# Side-chain replacements in a minibinder against an archaeal tRNA(adenine(34)) deaminase

The starting design was an 89-residue minibinder that rested its first two helices against an archaeal tRNA(adenine(34)) deaminase. All structures and binding outcomes described here were predicted by computation, and none was measured in an experiment.

Target sequence: MSDPGFDAFDHDAHMRRAFDLAREATERGDEPFGSVLVRDDAVVAAESNRIVTEDDVRRHPELHLAYRACRETSPAERAETVMYTSTEPCPMCAGGMARAGFGRVVYSVGGGEIAEFTGREPSVRSAEILEGITEVVGPVLNDEGRAVHEAFGW

Starting binder sequence: NENYSRLARDFLMFVEKDPPPELLLGVSKGFFEAGMSGQFGPEELRALIKMYRELAEKYKDDPKLRKEYLEMAEEVEEKLKELEERLRQ

The two are predicted to dock like this:
């Protein structure tokens, strides 16, 4: 319906911030995942992965940001929010994000690619889970996102 | 001790952390979609059914949540029956 102007956002800059968060996670001993929420082309929240170092599966950055957004912002604000995330959300995170109703999620490294890096089974794609709720866009800056995973050395 | 995919194991661990009900429902629907996509084998589907029925009981005083979980359990149960029929053939 209305277009909040997402295409005009500086998506490369926001995705690179997600990459920085992914690298920060690895410096702590976590797997390399990072995400930001952006409204009106400004970062309003950011998270890096903390699953291992906090021993808490809830600390996937996408899921934690969705939780915070649901508590801290209105549905209208969330509809005008874009998530930039270094890796496509897994089904758990996508399911949680569906409750937030973000306008768009932009990923760099897709689910099939992360399955290749990790040796894990590929998952149902986030676009299937978020259909009709959140537009899923990717890959963006794929070579840079892949480099984060290559440097980590799964 | 049953074989679980990593995704199914993560769901069970998530439930044990007692997350807010709205978030848990969203995550549960994500795992439901994964199960309905054919991603899980019979053991994982049985675990999902059991978990959804337990969540329906946990939220028995919230009729909308209870209904959501029971409906998901029933649909996964039908998927399991279809999968088991195919495996016998």
């Amino acid at each position: 319906m209305s277009d909040p102007g997402f295409d005009a956002f500086d998506h490369d800059a926001h995705m690179r911030r997600a990459f920085d968060l992914a690298r920060e996670a690895t410096e702590r001993g976590d797997e390399p995942f990072g995400s930001v929420l952006v409204r009106d082309d400004a970062v309003v929240a950011a998270e890096s992965n903390r699953i291992v170092t906090e021993d808490d599966v809830r600390r996937h950055p996408e899921l934690h940001l969705a939780y915070r957004a649901c508590r801290e912002t209105s549905p209208a604000e969330r509809a005008e929010t874009v998530m930039y995330t270094s890796t496509e959300p897994c089904p758990m995170c996508a399911g949680g994000m569906a409750r937030a109703g973000f306008g768009r999620v932009v990923y760099s490294v897709g689910g099939g690619e992360i399955a290749e890096f990790t040796g894990r089974e590929p998952s149902v794609r986030s676009a299937e889970i978020l259909e009709g709720i959140t537009e899923v866009v990717g890959p963006v800056l794929n070579d840079e996102g892949r480099a984060v995973h290559e440097a980590f050395g799964w | 001790n049953e074989n679980y995919s990593r995704l199914a194991r993560d769901f069970l661990m998530f439930v044990e952390k007692d997350p807010p009900p709205e978030l848990l429902l969203g995550v549960s629907k994500g795992f439901f979609e994964a199960g309905m996509s054919g991603q899980f084998g019979p053991e994982e589907l049985r675990a999902l059914i059991k978990m959804y029925r337990e969540l329906a009981e946990k939220y028995k005083d919230d009729p909308k949540l209870r209904k959501e979980y029971l409906e998901m359990a029933e649909e996964v149960e039908e998927k399991l029956k279809e999968l088991e029929e195919r495996l016998r053939q």

Helix 1 of the binder ran along the target loop holding Asp55, Val57 and Arg58, and its Arg6 formed a salt bridge with target Glu31. Helix 2 lay across a largely nonpolar surface that included target Leu63, Tyr67, Met92 and Ile129. Beyond that helix, binder Gln39 met target Ser123 and Val124. Each variant was compared with the parent sequence, meaning the best design at that point.

## 1. F14W

Binder Phe14, in helix 1, sat among target Val57, Arg58, Leu63 and Met92. With tryptophan there, the design was predicted to bind worse, and phenylalanine was retained. The variant could not be placed reliably on the target. The larger indole may have been too bulky for a space bounded by both loop and helix residues.

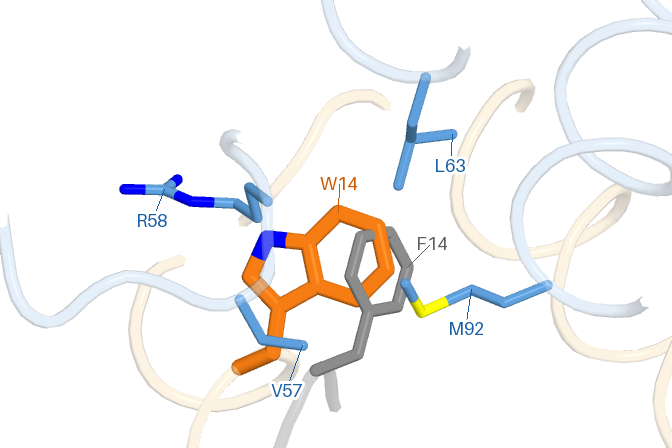
F14W laid onto the parent's pose, with the old side chain in gray, the new one in orange, and target Val57, Arg58, Leu63 and Met92 in blue. The close-ups each come from a single predicted structure, whose polar contacts are dashed; only those that persist from model to model count as bonds in the text.

## 2. L23R

In helix 2, binder Leu23 rested against target Leu63 and Tyr67. Arginine made the modelled interaction far weaker and was not kept. No dependable binding geometry emerged. A likely cause was the cost of burying a charge on a nonpolar patch, perhaps compounded by the nearby target Arg58.

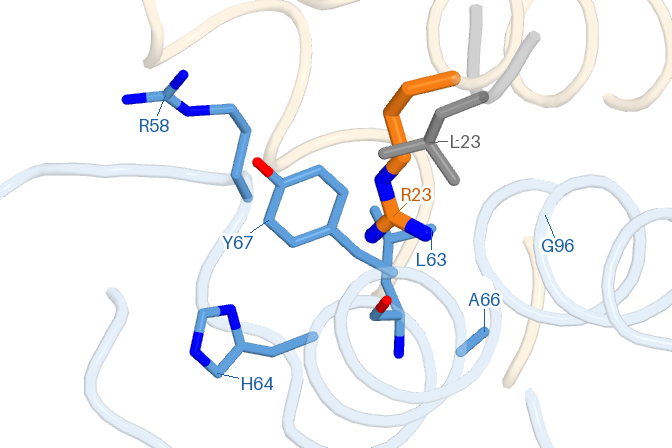
L23R laid onto the parent's pose, beside target Arg58, Leu63, His64 and Tyr67.

## 3. K17Y + L23F

Binder Lys17, in helix 1, touched target Arg58 and hydrogen-bonded to the backbone of Asp55, while binder Leu23 contacted target Leu63 and Tyr67. The double replacement was computed to be favorable and became the parent sequence.

Tyr17 gave up the hydrogen bond and lay against target Val57 and Arg58. Phe23 kept the leucine's partners and also reached target Ala66, Cys70 and Gly96. The aromatic rings probably covered the surface more fully, although this variant did not separate their contributions.

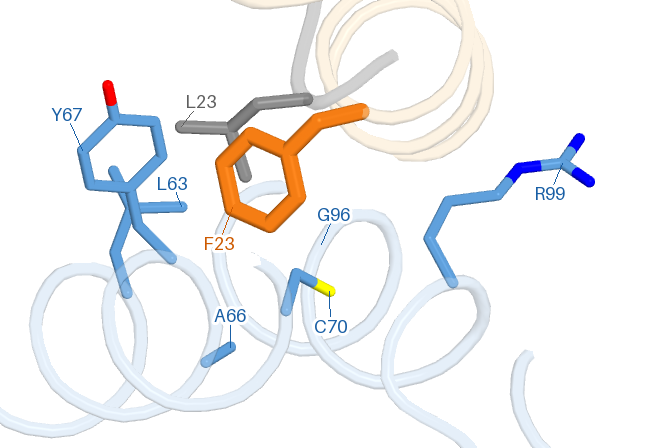
L23F with target Leu63, Ala66, Tyr67, Cys70, Gly96 and Arg99.

## 4. N3E + Q39D

Both replacements put acids into binder loops. Asn3 had no lasting contact with the target, whereas Gln39, in this parent, touched target Ser123 and hydrogen-bonded to the backbone of Pro122. The variant was far inferior by the score and was set aside.

Glu3 also stayed clear of the target. Asp39 remained against Ser123 and hydrogen-bonded to the backbone of target Val124, and the salt bridge from binder Arg6 to target Glu31 disappeared. These shifts did not clearly explain so large a drop, and neither replacement could be blamed alone.

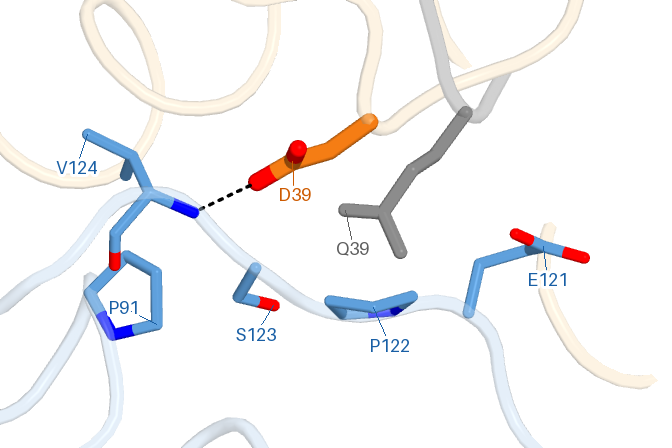
Q39D near target Pro91, Glu121, Pro122, Ser123 and Val124.

## 5. F11H

Binder Phe11, in helix 1, only grazed target Met92. Histidine was expected to hurt binding severely, so the parent sequence stood. The new ring made no persistent contact with the target. Losing so slight a contact seemed an insufficient explanation, and phenylalanine may also have supported the binder's own hydrophobic core in a way that polar histidine could not.

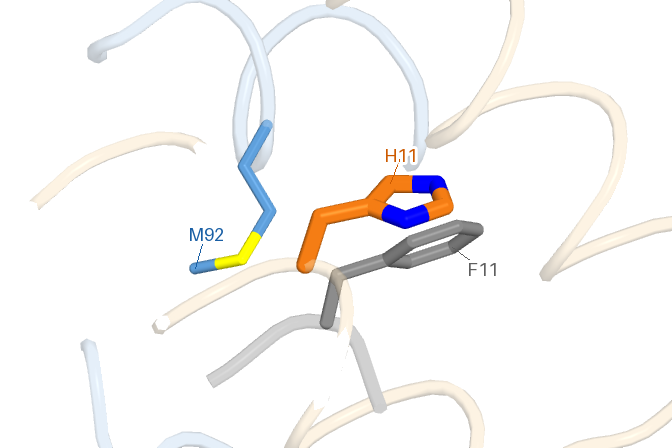
F11H and target Met92.

## 6. R6L + A34L

Binder Arg6, in helix 1, paired with target Glu31 while lying near the like-charged Arg120. Binder Ala34, in helix 2, sat against target Pro91. With leucine at both positions, the design was predicted to bind far worse and was dropped. Its position on the target was uncertain. Crowding at Pro91 or the loss of a charged side chain near Glu31 could have contributed.

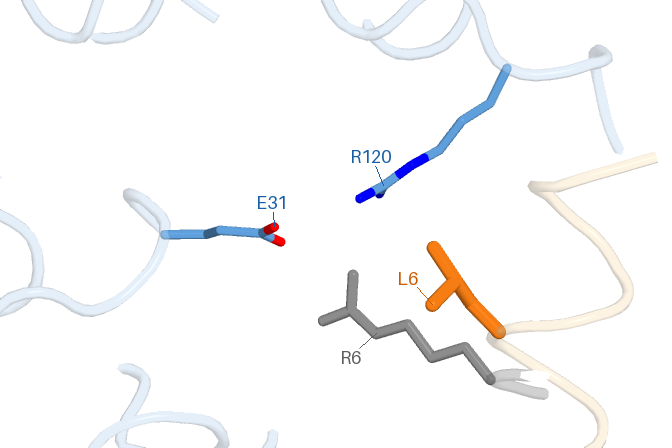
R6L with target Glu31 and Arg120.

## 7. Y17D

The ring of binder Tyr17 lay over target Val57 and Arg58. The modelled interaction became weaker with aspartate, and tyrosine stayed.

Asp17 formed a salt bridge with target Arg58, and binder Met13 gained a contact with target Asp56 and a backbone hydrogen bond to Arg58. Elsewhere, binder Arg6 lost its salt bridge to target Glu31, and binder Val27 lost its contact with target Met92. The new polar interactions apparently did not make up for the surface that the ring had covered.

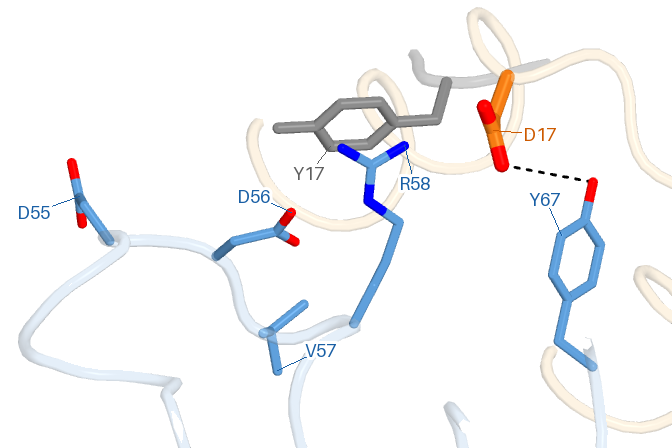
Y17D beside target Asp55, Asp56, Val57, Arg58 and Tyr67.

## 8. Y17Q

This variant exchanged binder Tyr17, still against target Val57 and Arg58, for a neutral amide. The replacement was computed to be unfavorable and was not adopted. Gln17 touched Arg58 and hydrogen-bonded to it, but lacked the Val57 contact. Together with the aspartate result, this suggested that broad ring contact suited the loop better than a polar bond to Arg58.

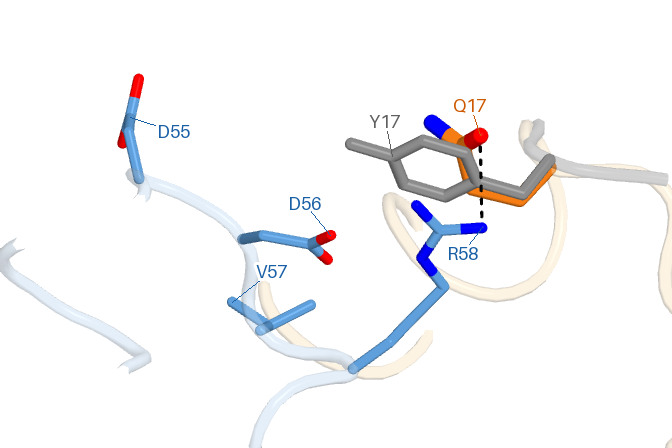
Y17Q beside target Asp55, Asp56, Val57 and Arg58.

## 9. E33K

In the parent sequence, binder Glu33 of helix 2 made only glancing contact with target Val124. Reversing its charge made the modelled interaction far stronger, and the variant became the new parent.

Lys33 lay against target Ile129, and binder Phe14 regained contact with target Met92. The lysine's hydrocarbon stem probably suited Ile129. A positive charge may also have been more welcome than a negative one near target Glu128, although no salt bridge was seen.

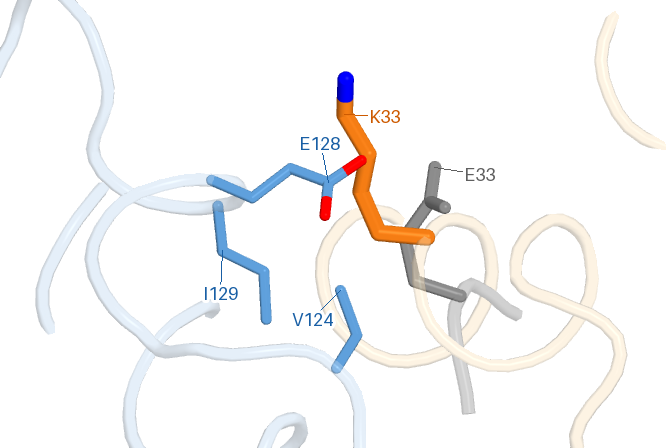
E33K with target Val124, Glu128 and Ile129.

## 10. A34K

The methyl group of binder Ala34 rested on target Pro91. A lysine here was predicted to bind far worse, and alanine was retained. Lys34 merely brushed target Pro91, Ser123 and Val124, and binder Tyr17 lost a contact with target Asp56. Helix 2 probably approached too closely at this point to accommodate a long, charged side chain.

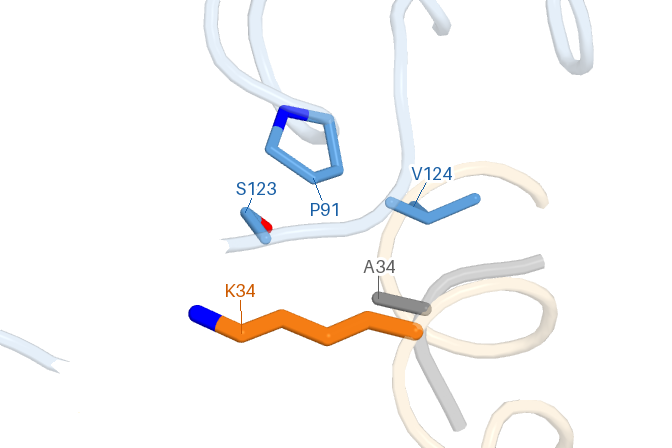
A34K with target Pro91, Ser123 and Val124.

## 11. F31M

Binder Phe31, in helix 2, had only marginal contact with target Pro91 in this parent. The methionine variant was superior by the score and was carried forward. Met31 settled against target Met92, which suggested that a flexible nonpolar chain fitted this spot more readily than a rigid ring.

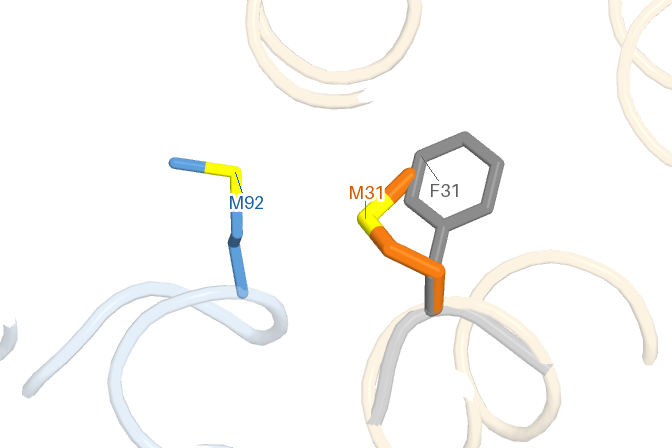
F31M and target Met92.

## 12. R6K

Binder Arg6 was salt-bridged to target Glu31 and close to target Arg120. Lysine left predicted binding essentially unchanged, and the parent sequence kept its arginine. Lys6 leaned against Arg120 without forming the salt bridge. That particular ion pair therefore seemed dispensable, at least while the position remained positively charged.

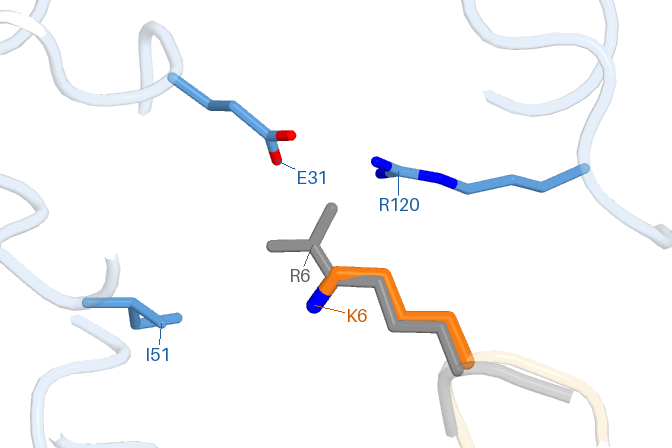
R6K with target Glu31, Ile51 and Arg120.

## 13. F23L + G30Y

Binder Phe23 occupied a pocket lined by target Leu63, Ala66, Tyr67, Cys70, Gly96 and Arg99. Further along helix 2, Gly30 skimmed target Pro91, Gly95 and Ile129. The two replacements together were computed to be strongly unfavorable and were discarded.

The variant had no well-defined placement on the target. Leucine at position 23 had allowed the starting design to dock, so a clash from the bulky Tyr30 was plausible, though it could not be separated from the loss of the Phe23 ring.

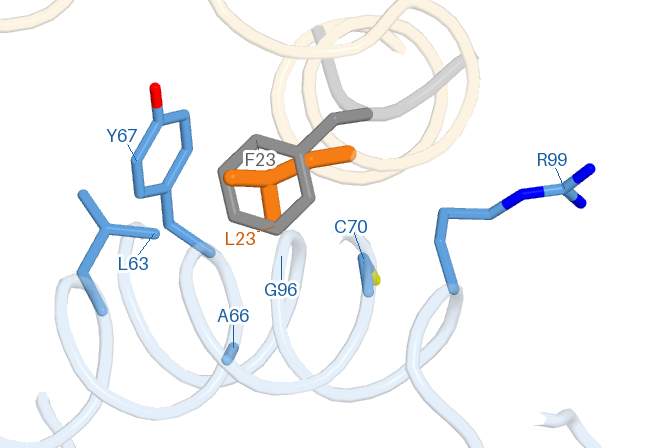
F23L among target Leu63, Ala66, Tyr67, Cys70, Gly96 and Arg99.

## 14. V27A

Binder Val27, in helix 2, contacted target Met92. Shortening it to alanine was expected to hurt, and valine remained. Ala27 scarcely reached target Met92, Gly95 and Gly96, while binder Asp10 gained a hydrogen bond to target His60. The smaller side chain probably left a gap in the nonpolar interface that this bond did not offset.

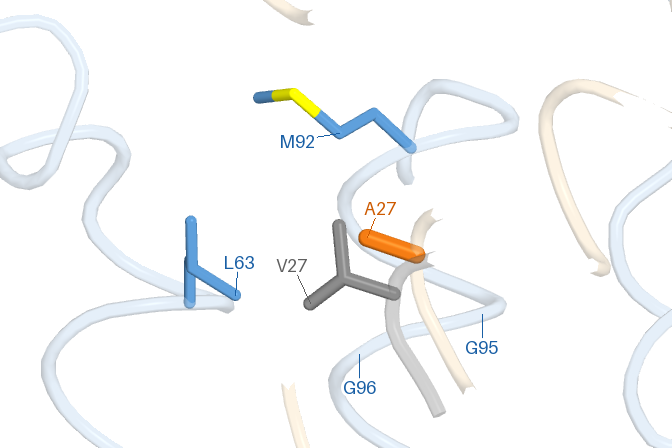
V27A with target Leu63, Met92, Gly95 and Gly96.

## 15. F23M + G26L

Binder Phe23 filled its pocket beside target Leu63 and Tyr67, and binder Gly26, a helical turn away, lightly touched target Gly95, Gly96 and Arg99. The modelled interaction was far weaker after the double replacement, which was not kept.

Met23 held on to target Tyr67, Gly96 and Arg99 but lost Leu63, Ala66 and Cys70. Leu26 met target Ala98 and Arg99. Binder Asp10 gained a hydrogen bond to target His60, and binder Phe11 lost contact with target Met92. Methionine may have underfilled the pocket, leucine may have propped helix 2 away from the target, or both.

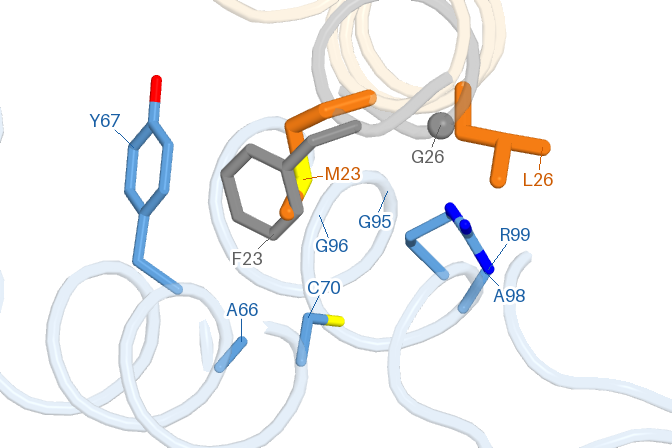
F23M + G26L with target Ala66, Tyr67, Cys70, Gly95, Gly96, Ala98 and Arg99.

## The final design and the target's preferences

The best design was variant 11, which carried K17Y + L23F + F31M + E33K. It was predicted to bind far better than the starting design, and its interface was modelled with confidence.

Final binder sequence: NENYSRLARDFLMFVEYDPPPEFLLGVSKGMFKAGMSGQFGPEELRALIKMYRELAEKYKDDPKLRKEYLEMAEEVEEKLKELEERLRQ

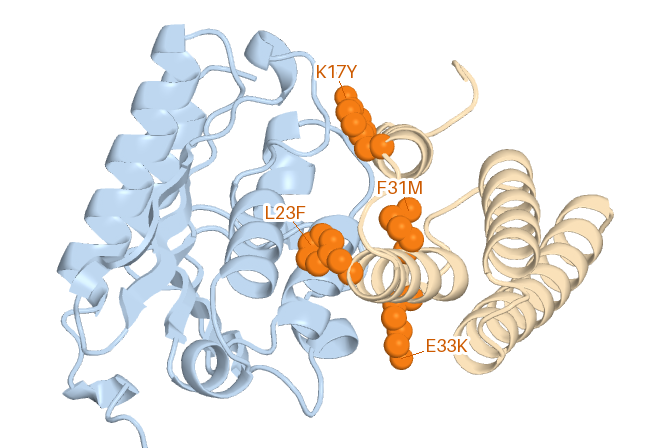
The final complex, with the target in pale blue, the binder in pale orange and the side chains that differ from the start as orange spheres.

The predictions favored a closely fitted nonpolar face around target Met92, supplied by binder Phe11, Phe14, Val27 and the flexible Met31. Beside it, they favored two aromatic residues that were introduced together: Tyr17 over target Val57 and Arg58, and Phe23 in the pocket around target Leu63, Tyr67 and Gly96. At binder position 33, near target Glu128 and Ile129, lysine was strongly preferred to glutamate. Arginine and lysine served about equally at position 6.

The predictions disfavored arginine at binder position 23, tryptophan at 14, histidine at 11, alanine at 27 and smaller polar residues at 17, as well as the pair of acids at 3 and 39. Every variant that enlarged binder Gly26, Gly30 or Ala34 was predicted to bind far worse, although only A34K tested this alone. The favored pattern thus kept residues small where helix 2 crossed target Pro91 and Gly95, and filled the neighboring hollows with hydrophobic side chains of matching size.